The target is Pirin: MIELRPFNSLGAANHGWLDAHHHFSFANYHDPARVNWGSLRVWNDDTIAPGTGFPTHPHNDMEIITYVRKGAITHRDSMGNEGRTEAGDVQVMSAGSGVQHSEWNAEEVDTTLFQLWIIPSERGGQPSWGARKFPKDDRAGSFVPLASGVANDDDALPIRTDARVLGATVKAGESVTYTPRDASRHLYLVPATGKVKVEDVEAKARDGVAITRQDSVTITALEDSELVLVDAA

The starting binder is a nanobody, numbered sequentially along its chain: QVQLQESGGGLVQPGGSLRLSCAASGFTFSAYAMYWVRQAPEKGLEWVSTINEDGDSTYYKDSVKGRFTVSRDNAKNTLYLQMNSLKPEDAAQYYCATKRSGYTPREYRGQGTQVTVSS

Predicted starting complex, target first:
Amino acid sequence: MIELRPFNSLGAANHGWLDAHHHFSFANYHDPARVNWGSLRVWNDDTIAPGTGFPTHPHNDMEIITYVRKGAITHRDSMGNEGRTEAGDVQVMSAGSGVQHSEWNAEEVDTTLFQLWIIPSERGGQPSWGARKFPKDDRAGSFVPLASGVANDDDALPIRTDARVLGATVKAGESVTYTPRDASRHLYLVPATGKVKVEDVEAKARDGVAITRQDSVTITALEDSELVLVDAA
Amino acid sequence: QVQLQESGGGLVQPGGSLRLSCAASGFTFSAYAMYWVRQAPEKGLEWVSTINEDGDSTYYKDSVKGRFTVSRDNAKNTLYLQMNSLKPEDAAQYYCATKRSGYTPREYRGQGTQVTVSS
């Protein structure tokens, strides 16, 4: 099953400082058909104005992955971490037993990002935060794990769940194939830029593509494209 | 309990100036960043300017840089927006806003003050 979820069909909330689009039910957006996709609970597509952001707020029992598309996002938390994550790079927060953090755009331009929430395999545990650079040239023509709880994804940021967050860059006319561990996996693909064909389904930038019951999935770039893929239980 | 009240809007000719004020109550004003947003007819909310808690970092939308100045007086719980060299495209309802901690950011916004720019 491969289902297109067009960007204009997503939940939307515009607060001026935040222009948010929700692939799944979140906050005041509620769609009973879009509550989750396997263990993937949240995919928010956020545009955050300069000098704004999310004040200190708590999380627990969640794997939180931030993929920065443009600008940068600055994090500070109750563990004493502080870090700036730039476009093309990723941060992970494993909330565990509880953590408070803030996220703000300290830049002079809009910051755009994907924020993903994935249900952890177990509740609790000591909270953690980390960030890592993932140059776009290192993802050319193949899906590279950016965050992972799967064995042998040694260069990915660790997450505490049976899931992967992967990135790929694909030139127009070229293809990339992803093979999940088995056909029961829940795959969710968003082109951060560009335009692709997922088997027979066309997807523009920021569209969602929900995928399950596939032995493999071939994505063909109709334009130079930057892809983000979640493989969840 | 959070209350924000904007004032200082009005009618002005192109090239003119206005000073907007926002009186705040019901929260510790000096602990929160403050924002100006605006909304023109049949358009969405548009961010204009941000000022941090102490007032030492300010941010502006590109179209207003050099013309608008945001400031705050934490002793008076008041946020300001000095608008110079006003253009017809600046005409909008102007709101001050802030956010409080929470799982989903809880935004508070005043009733707004109208700025009209016409010859």
């Amino acid at each position: 099953m491969i289902e297109l979820r067009p960007f204009n069909s997503l939940g939307a909330a515009n607060h001026g400082w935040l222009d948010a689009h929700h692939h799944f039910s979140f906050a005041n957006y509620h769609d009973p058909a879009r509550v989750n996709w396997g263990s993937l609970r949240v995919w928010n597509d956020d545009t955050i104005a300069p000098g704004t952001g999310f004040p200190t707020h708590p999380h627990n029992d969640m794997e939180i992955i931030t993929y920065v598309r443009k600008g940068a996002i600055t994090h500070r938390d109750s563990m004493g971490n502080e870090g700036r994550t730039e476009a093309g790079d990723v941060q992970v927060m494993s909330a565990g037993s509880g953590v408070q953090h803030s996220e703000w755009n300290a830049e002079e331009v809009d910051t755009t990002l994907f924020q993903l929430w994935i249900i952890p395999s177990e509740r609790g545990g000591q909270p953690s935060w980390g960030a890592r650079k993932f140059p776009k040239d290192d993802r050319a023509g193949s899906f590279v794990p950016l965050a992972s709880g799967v064995a042998n994804d040694d260069d990915a940021l660790p997450i505490r769940t049976d899931a992967r967050v992967l990135g790929a860059t694909v030139k127009a006319g070229e293809s990339v194939t992803y093979t999940p561990r088995d056909a029961s996996r829940h795959l969710y693909l968003v082109p951060a830029t560009g335009k692709v064909k997922v088997e027979d389904v066309e997807a523009k930038a920021r569209d969602g593509v929900a995928i399950t019951r596939q032995d493999s999935v071939t994505i063909t770039a109709l334009e130079d494209s930057e892809l983000v893929l979640v493989d969840a239980a | 309990q959070v209350q924000l009240q904007e004032s200082g809007g009005g009618l002005v000719q192109p090239g003119g100036s206005l000073r907007l004020s926002c009186a705040a109550s019901g929260f510790t004003f000096s602990a929160y960043a403050m924002y100006w947003v605006r909304q023109a007819p049949e358009k969405g909310l548009e961010w204009v300017s941000t000022i941090n808690e102490d007032g030492d970092s300010t941010y502006y939308k590109d179209s207003v840089k050099g013309r608008f100045t945001v400031s705050r007086d934490n002793a008076k719980n008041t946020l300001y927006l000095q608008m110079n060299s006003l253009k017809p495209e600046d005409a909008a309802q102007y709101y001050c806003a802030t956010k409080r901690s929470g799982y989903t950011p809880r935004e508070y916004r005043g009733q707004g003050t109208q700025v009209t720019v016409s010859s």

All structures here are computer models of binder and target, and the binding outcomes are predicted from them rather than measured.

What is the predicted binding outcome of K99→F, in the binder's CDR3? An improvement. Both lysine and phenylalanine rest against target W17 and P55, but a flat, uncharged ring plausibly suits these two rings better than a flexible, charged chain does. Binder A33 also gains contact with target W104. This design becomes the incumbent.

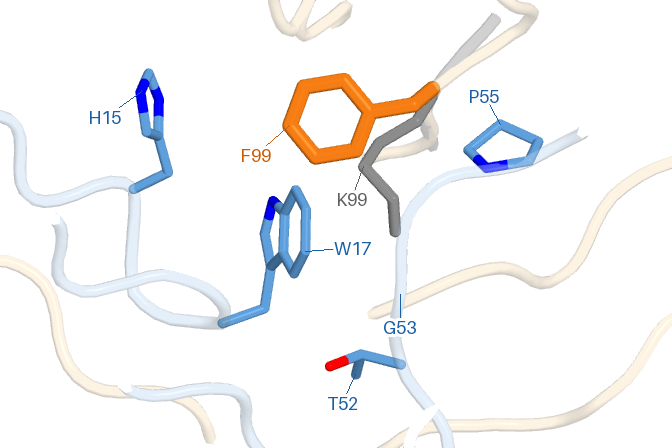
K99→F is shown near target W17 and P55, with the old side chain gray, the new one orange and target residues blue. The close-ups each come from a single predicted structure, whose polar contacts are dashed; some don't hold up in repeat predictions, and the text doesn't count them.

Do T50→H in CDR2 and F99→W in CDR3 improve binding? No, predicted binding is far worse. In the incumbent, T50 hydrogen-bonds to the backbone of target P50 and lies against target G51 and T52. The new design cannot be placed reliably on Pirin. Both edits add bulk, so crowding is possible, but neither can be singled out.

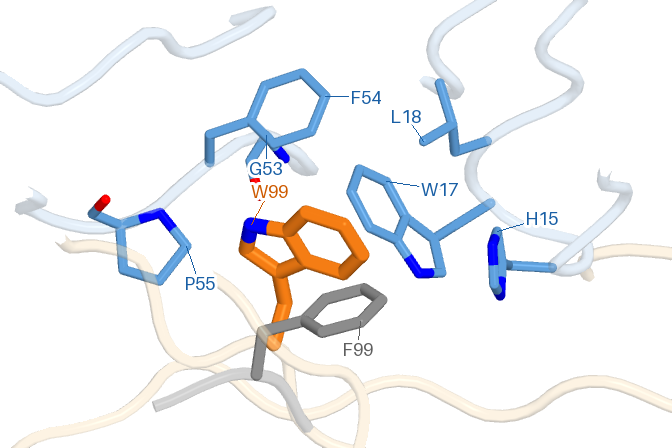
F99→W is overlaid on the incumbent's pose, near target W17, F54 and P55.

Suppose T50→Q is introduced alone: what happens to binding? It is predicted to fall sharply. The bound arrangement is again uncertain, but this time one edit is responsible. Glutamine can form hydrogen bonds too, so the likely problem is shape: short, branched threonine holds its hydroxyl against the target backbone, where a longer chain may not fit.

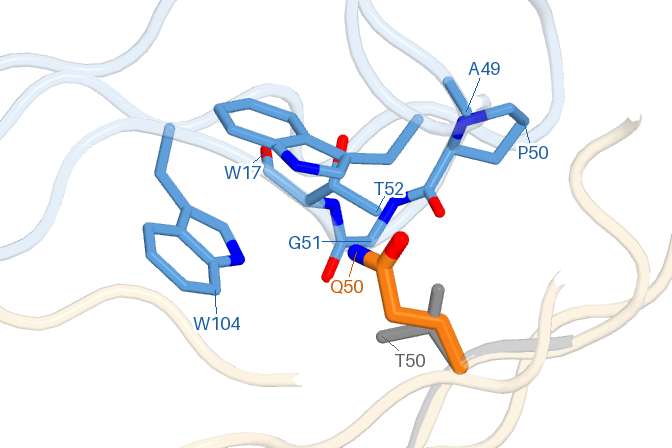
T50→Q is overlaid on the incumbent's pose, beside target P50, G51 and T52.

Would T50→L, together with T104→W in CDR3, make binding worse or better? Much worse, by prediction. Leucine lacks the hydroxyl that bonds to target P50, and tryptophan puts a large ring where binder T104 meets target A27. Either could disturb the fit, though no dependable model of the complex shows how. The incumbent keeps both threonines.

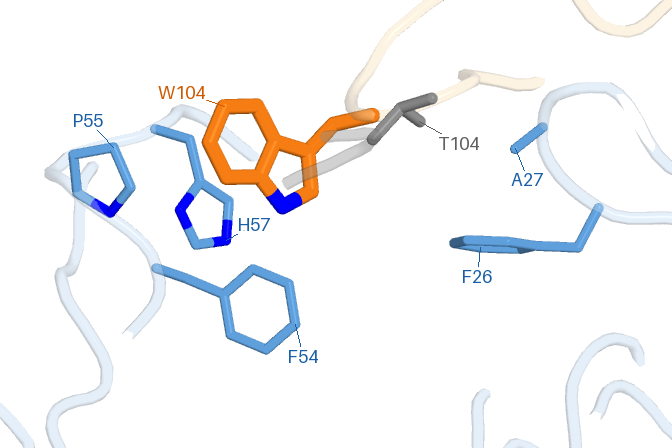
T104→W is shown with target F26, A27 and F54.

How do A33→R in CDR1 and the reversal F99→K affect the bound state? It is predicted to be stabilised. R33 keeps alanine's contact with target W104 and is long enough to hydrogen-bond to the backbone of target G51, while K99 still lies against target W17 and P55. Binder G102 gains a backbone hydrogen bond with target T56, although binder T104 leaves target A27. This design becomes the incumbent. It differs from the start only at position 33, so its advantage over the start belongs to the arginine.

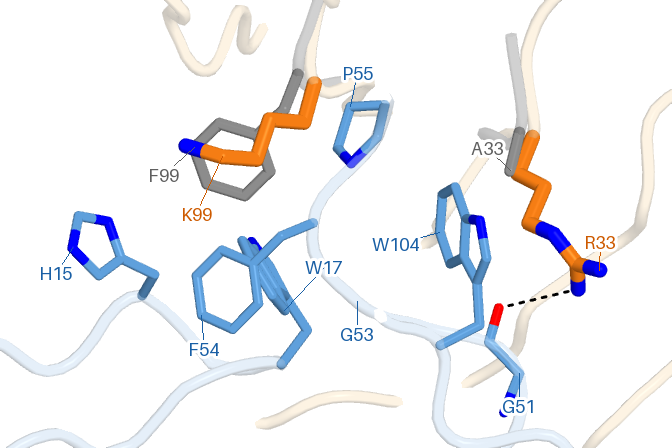
F99→K and A33→R are shown with target W17, G51, P55 and W104.

What is the binding outcome of S101→G in CDR3? A predicted reduction. Serine sits against target P55 and T56, which glycine only grazes, and the backbone bond between binder G102 and target T56 disappears. New hydrogen bonds from binder Y35 and K99 to target W17 and G53 apparently do not compensate in this version of the loop. The incumbent stays.

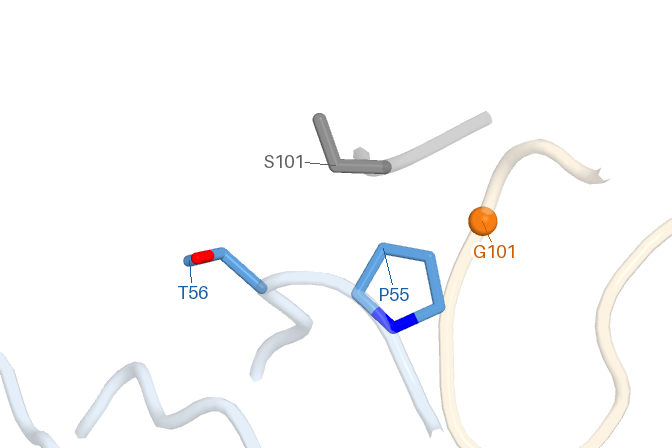
S101→G is shown beside target P55 and T56.

Do Y59→N in CDR2 and K99→Q in CDR3 improve binding? No, they are predicted to weaken it. N59 keeps contact with target P50 and hydrogen-bonds to target E108, but gives up target G51. Q99 retains lysine's packing and bonds to the backbone of target G53. The added bonds may be worth less than the lost tyrosine ring or lysine charge, since polar groups must shed water to pair up.

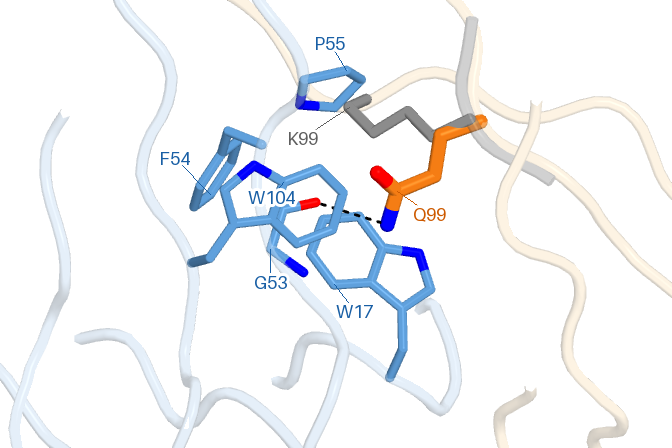
K99→Q is shown with target W17, G53 and P55.

If S57→R in CDR2 and T104→P in CDR3 are introduced, what happens to binding? Predicted binding increases. Binder T104 has no consistent partner in the incumbent, whereas proline settles against target F26 and A27. R57 only brushes target A106 and E108. Elsewhere, binder Y103 reaches target F26, and binder Y35 and S101 hydrogen-bond to target W17 and T56. Proline may stiffen the loop against a nonpolar patch, and arginine may benefit from the nearby glutamate, but their shares cannot be separated. Both edits join the incumbent.

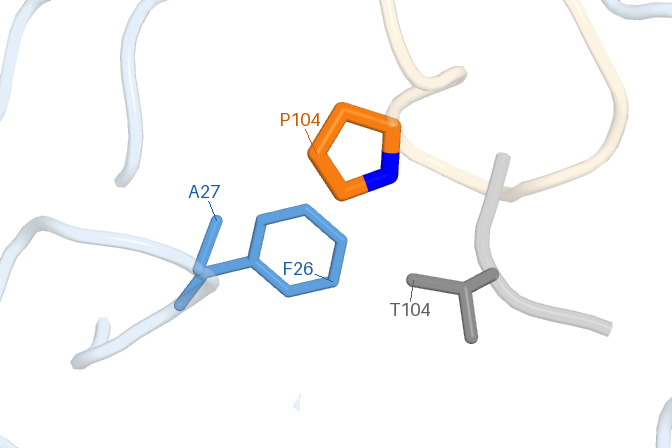
T104→P is shown near target F26 and A27, with the earlier binder overlaid on the new pose.

Hypothetically, would Y103→S and P104→D, both in CDR3, make binding worse or better? Worse, according to the prediction. Y103 nestles among target F26, F54, H57 and W117 and hydrogen-bonds to target N44 and Q115. Serine retains only the H57 contact, and aspartate loses proline's hold on target F26 and A27. Short polar side chains seem poorly matched to this largely aromatic surface, and neither edit is kept.

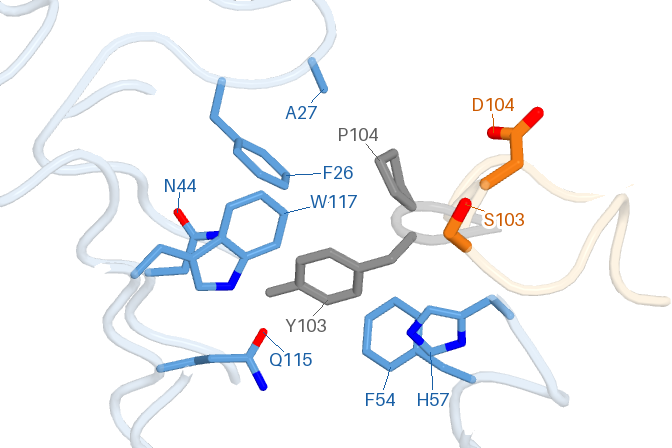
Y103→S and P104→D are shown with target F26, A27, H57 and W117.

How would you characterise the impact of Y35→G in CDR1 and T50→W in CDR2? The modelled bound state is strongly destabilised. Glycine removes the tyrosine that both leans on and hydrogen-bonds to target W17. W50 reaches that same target residue, but loses threonine's bond to the backbone of target P50. A ring supplied from another position apparently cannot replace these interactions, and the incumbent stands.

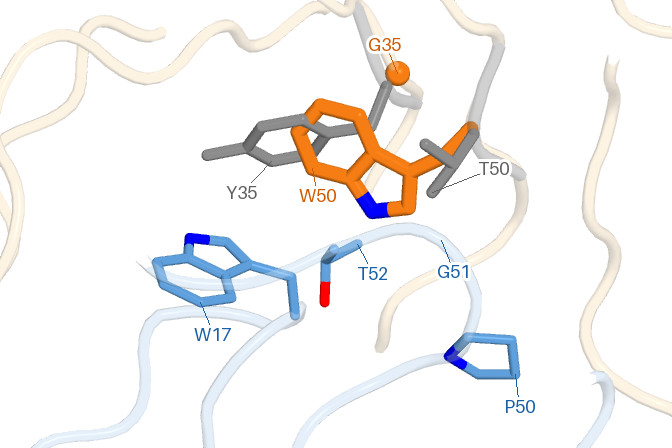
T50→W and Y35→G are shown with target W17, P50, G51 and T52.

What is the binding outcome of Y59→W in CDR2 with S101→L in CDR3? A large predicted reduction. The local contacts do not readily explain it: W59 keeps tyrosine's packing and adds a bond to the backbone of target E107, while L101 trades a hydrogen bond for packing against target P55 and T56. Farther away, binder Y35 loses its bond to target W17, and the binder's own E107 leaves target H15 and W17. The added bulk may shift the binder, and neither edit is carried forward.

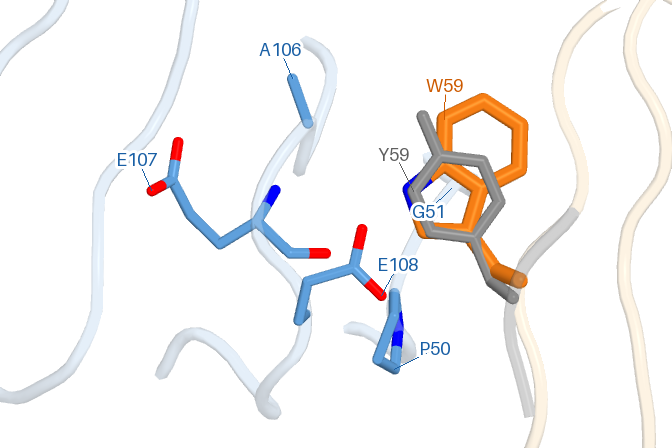
Y59→W is shown with target P50, G51 and E107.

Do Y35→K and S101→R improve binding? No, they are predicted to make it far worse. They replace the binder residues that hydrogen-bond to target W17 and T56 with long, positively charged chains. Burying those charges could be costly, but the modelled placement is too uncertain to establish a cause. The incumbent is unchanged.

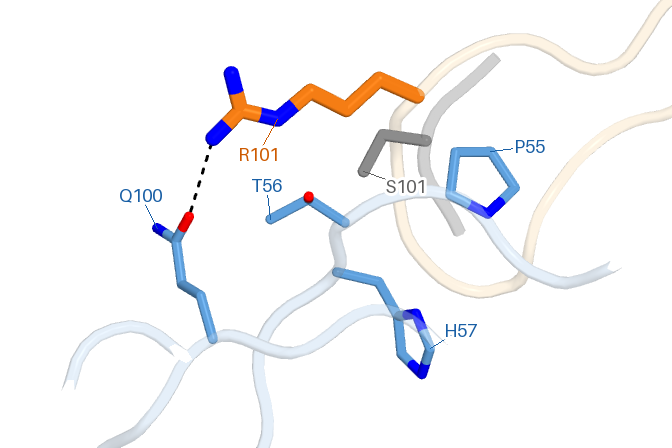
S101→R is shown with target P55, T56 and H57.

Suppose CDR3 receives S101→G and Y103→L: what happens to binding? Predicted binding stays about the same. Leucine preserves contact with target F26, H57 and W117 without tyrosine's hydrogen bonds, and glycine loses serine's bond to target T56. This suggests that nonpolar bulk supplies much of what position 103 needs, although the two edits could be offsetting each other. The incumbent remains.

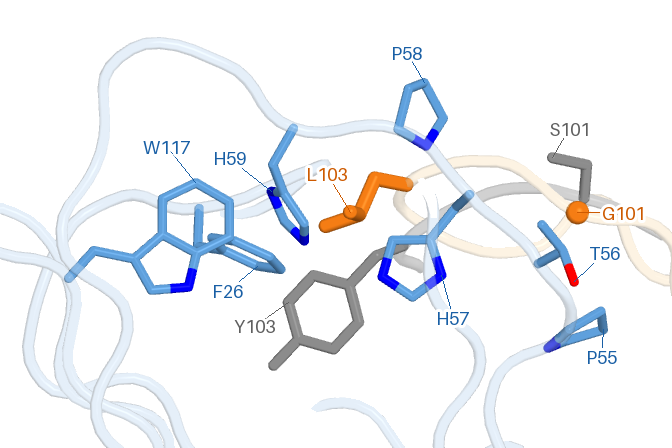
Y103→L and S101→G are shown with target F26, T56, H57 and W117.

Would Y35→N and Y103→I make binding worse or better? Far worse, by prediction, and no trustworthy bound arrangement emerges. Asparagine is probably too short to replace tyrosine against target W17, and isoleucine, which branches next to the backbone, may fit position 103 less well than leucine. Either edit could be responsible, so the incumbent's two tyrosines cannot be ranked from this result. Both stay.

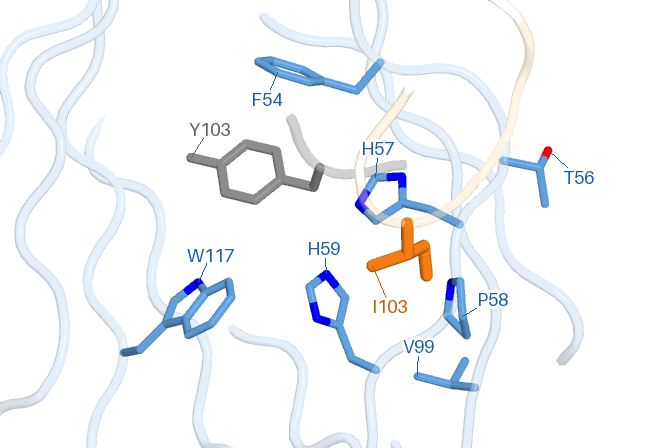
Y103→I is overlaid on the incumbent's pose, near target F54, H57 and W117.

What impact do R100→D and S101→G, neighbours in CDR3, have on the bound state? It is predicted to be stabilised. The contacts do not explain why: binder position 100 only skims target P55 before and after, and glycine gives up the bond to target T56. Since S101→G alone was unfavourable in an earlier incumbent, the charge reversal or a changed loop context may matter. This design becomes the incumbent.

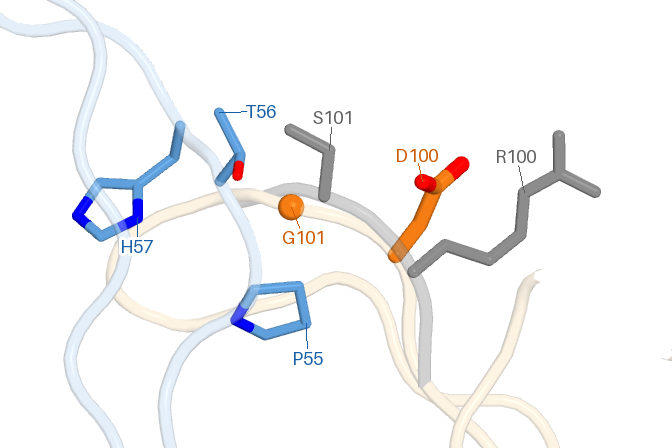
S101→G and R100→D are shown with target P55, T56 and H57.

What is the binding outcome of P104→D on its own? A large predicted reduction. Aspartate still meets target A27 but loses target F26, and neighbouring binder P105 comes away from target P55. The edit probably both loosens the loop and places a charge against a nonpolar patch. The incumbent keeps its proline.

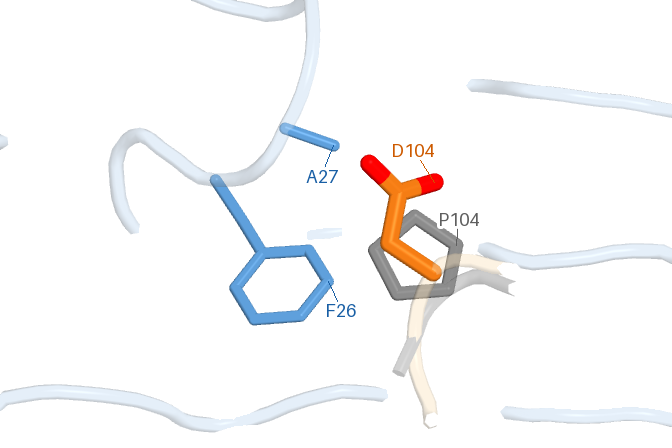
P104→D is shown beside target F26 and A27.

The best design overall carries A33→R, S57→R, R100→D, S101→G and T104→P. Its interface is modelled with confidence, and it is predicted to bind far better than the start.

Its sequence is: QVQLQESGGGLVQPGGSLRLSCAASGFTFSAYRMYWVRQAPEKGLEWVSTINEDGDRTYYKDSVKGRFTVSRDNAKNTLYLQMNSLKPEDAAQYYCATKDGGYPPREYRGQGTQVTVSS

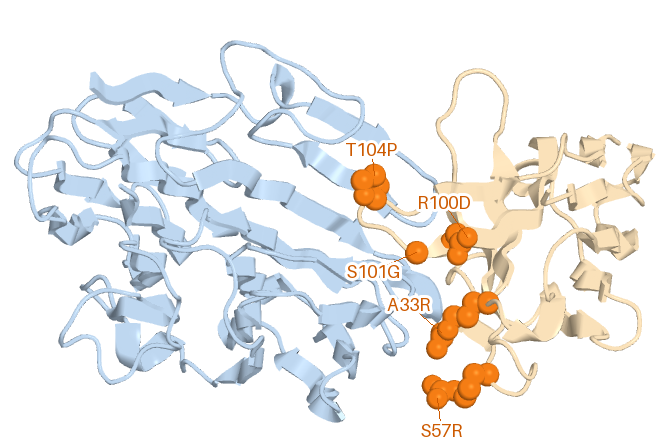
The final complex is shown with Pirin pale blue, the binder pale orange and the side chains that differ from the start as orange spheres.

Against Pirin, the predictions favor a binder that covers the target's rings and hydrogen-bonds to its exposed backbone. Target W17 is surrounded by binder Y35, W47, K99, P105 and E107, while framework L45 holds target N14 and H15. Position 99 is served by lysine and, in the starting background, better by phenylalanine. Along target P50 to T52, the models favor a compact threonine at binder position 50, a tyrosine at 59 and an arginine reaching in from 33.

In CDR3, they favor a sizeable hydrophobic side chain at 103 against target F26 and W117, either tyrosine or possibly leucine, followed by proline at 104. Aspartate at 100 and glycine at 101 are supported as a pair. The predictions argue against larger residues at 50 and aspartate at 104 and, on the evidence of paired edits only, against replacing Y35 or adding bulk at 101. An extra hydrogen bond is no guarantee of better predicted binding when existing packing is lost.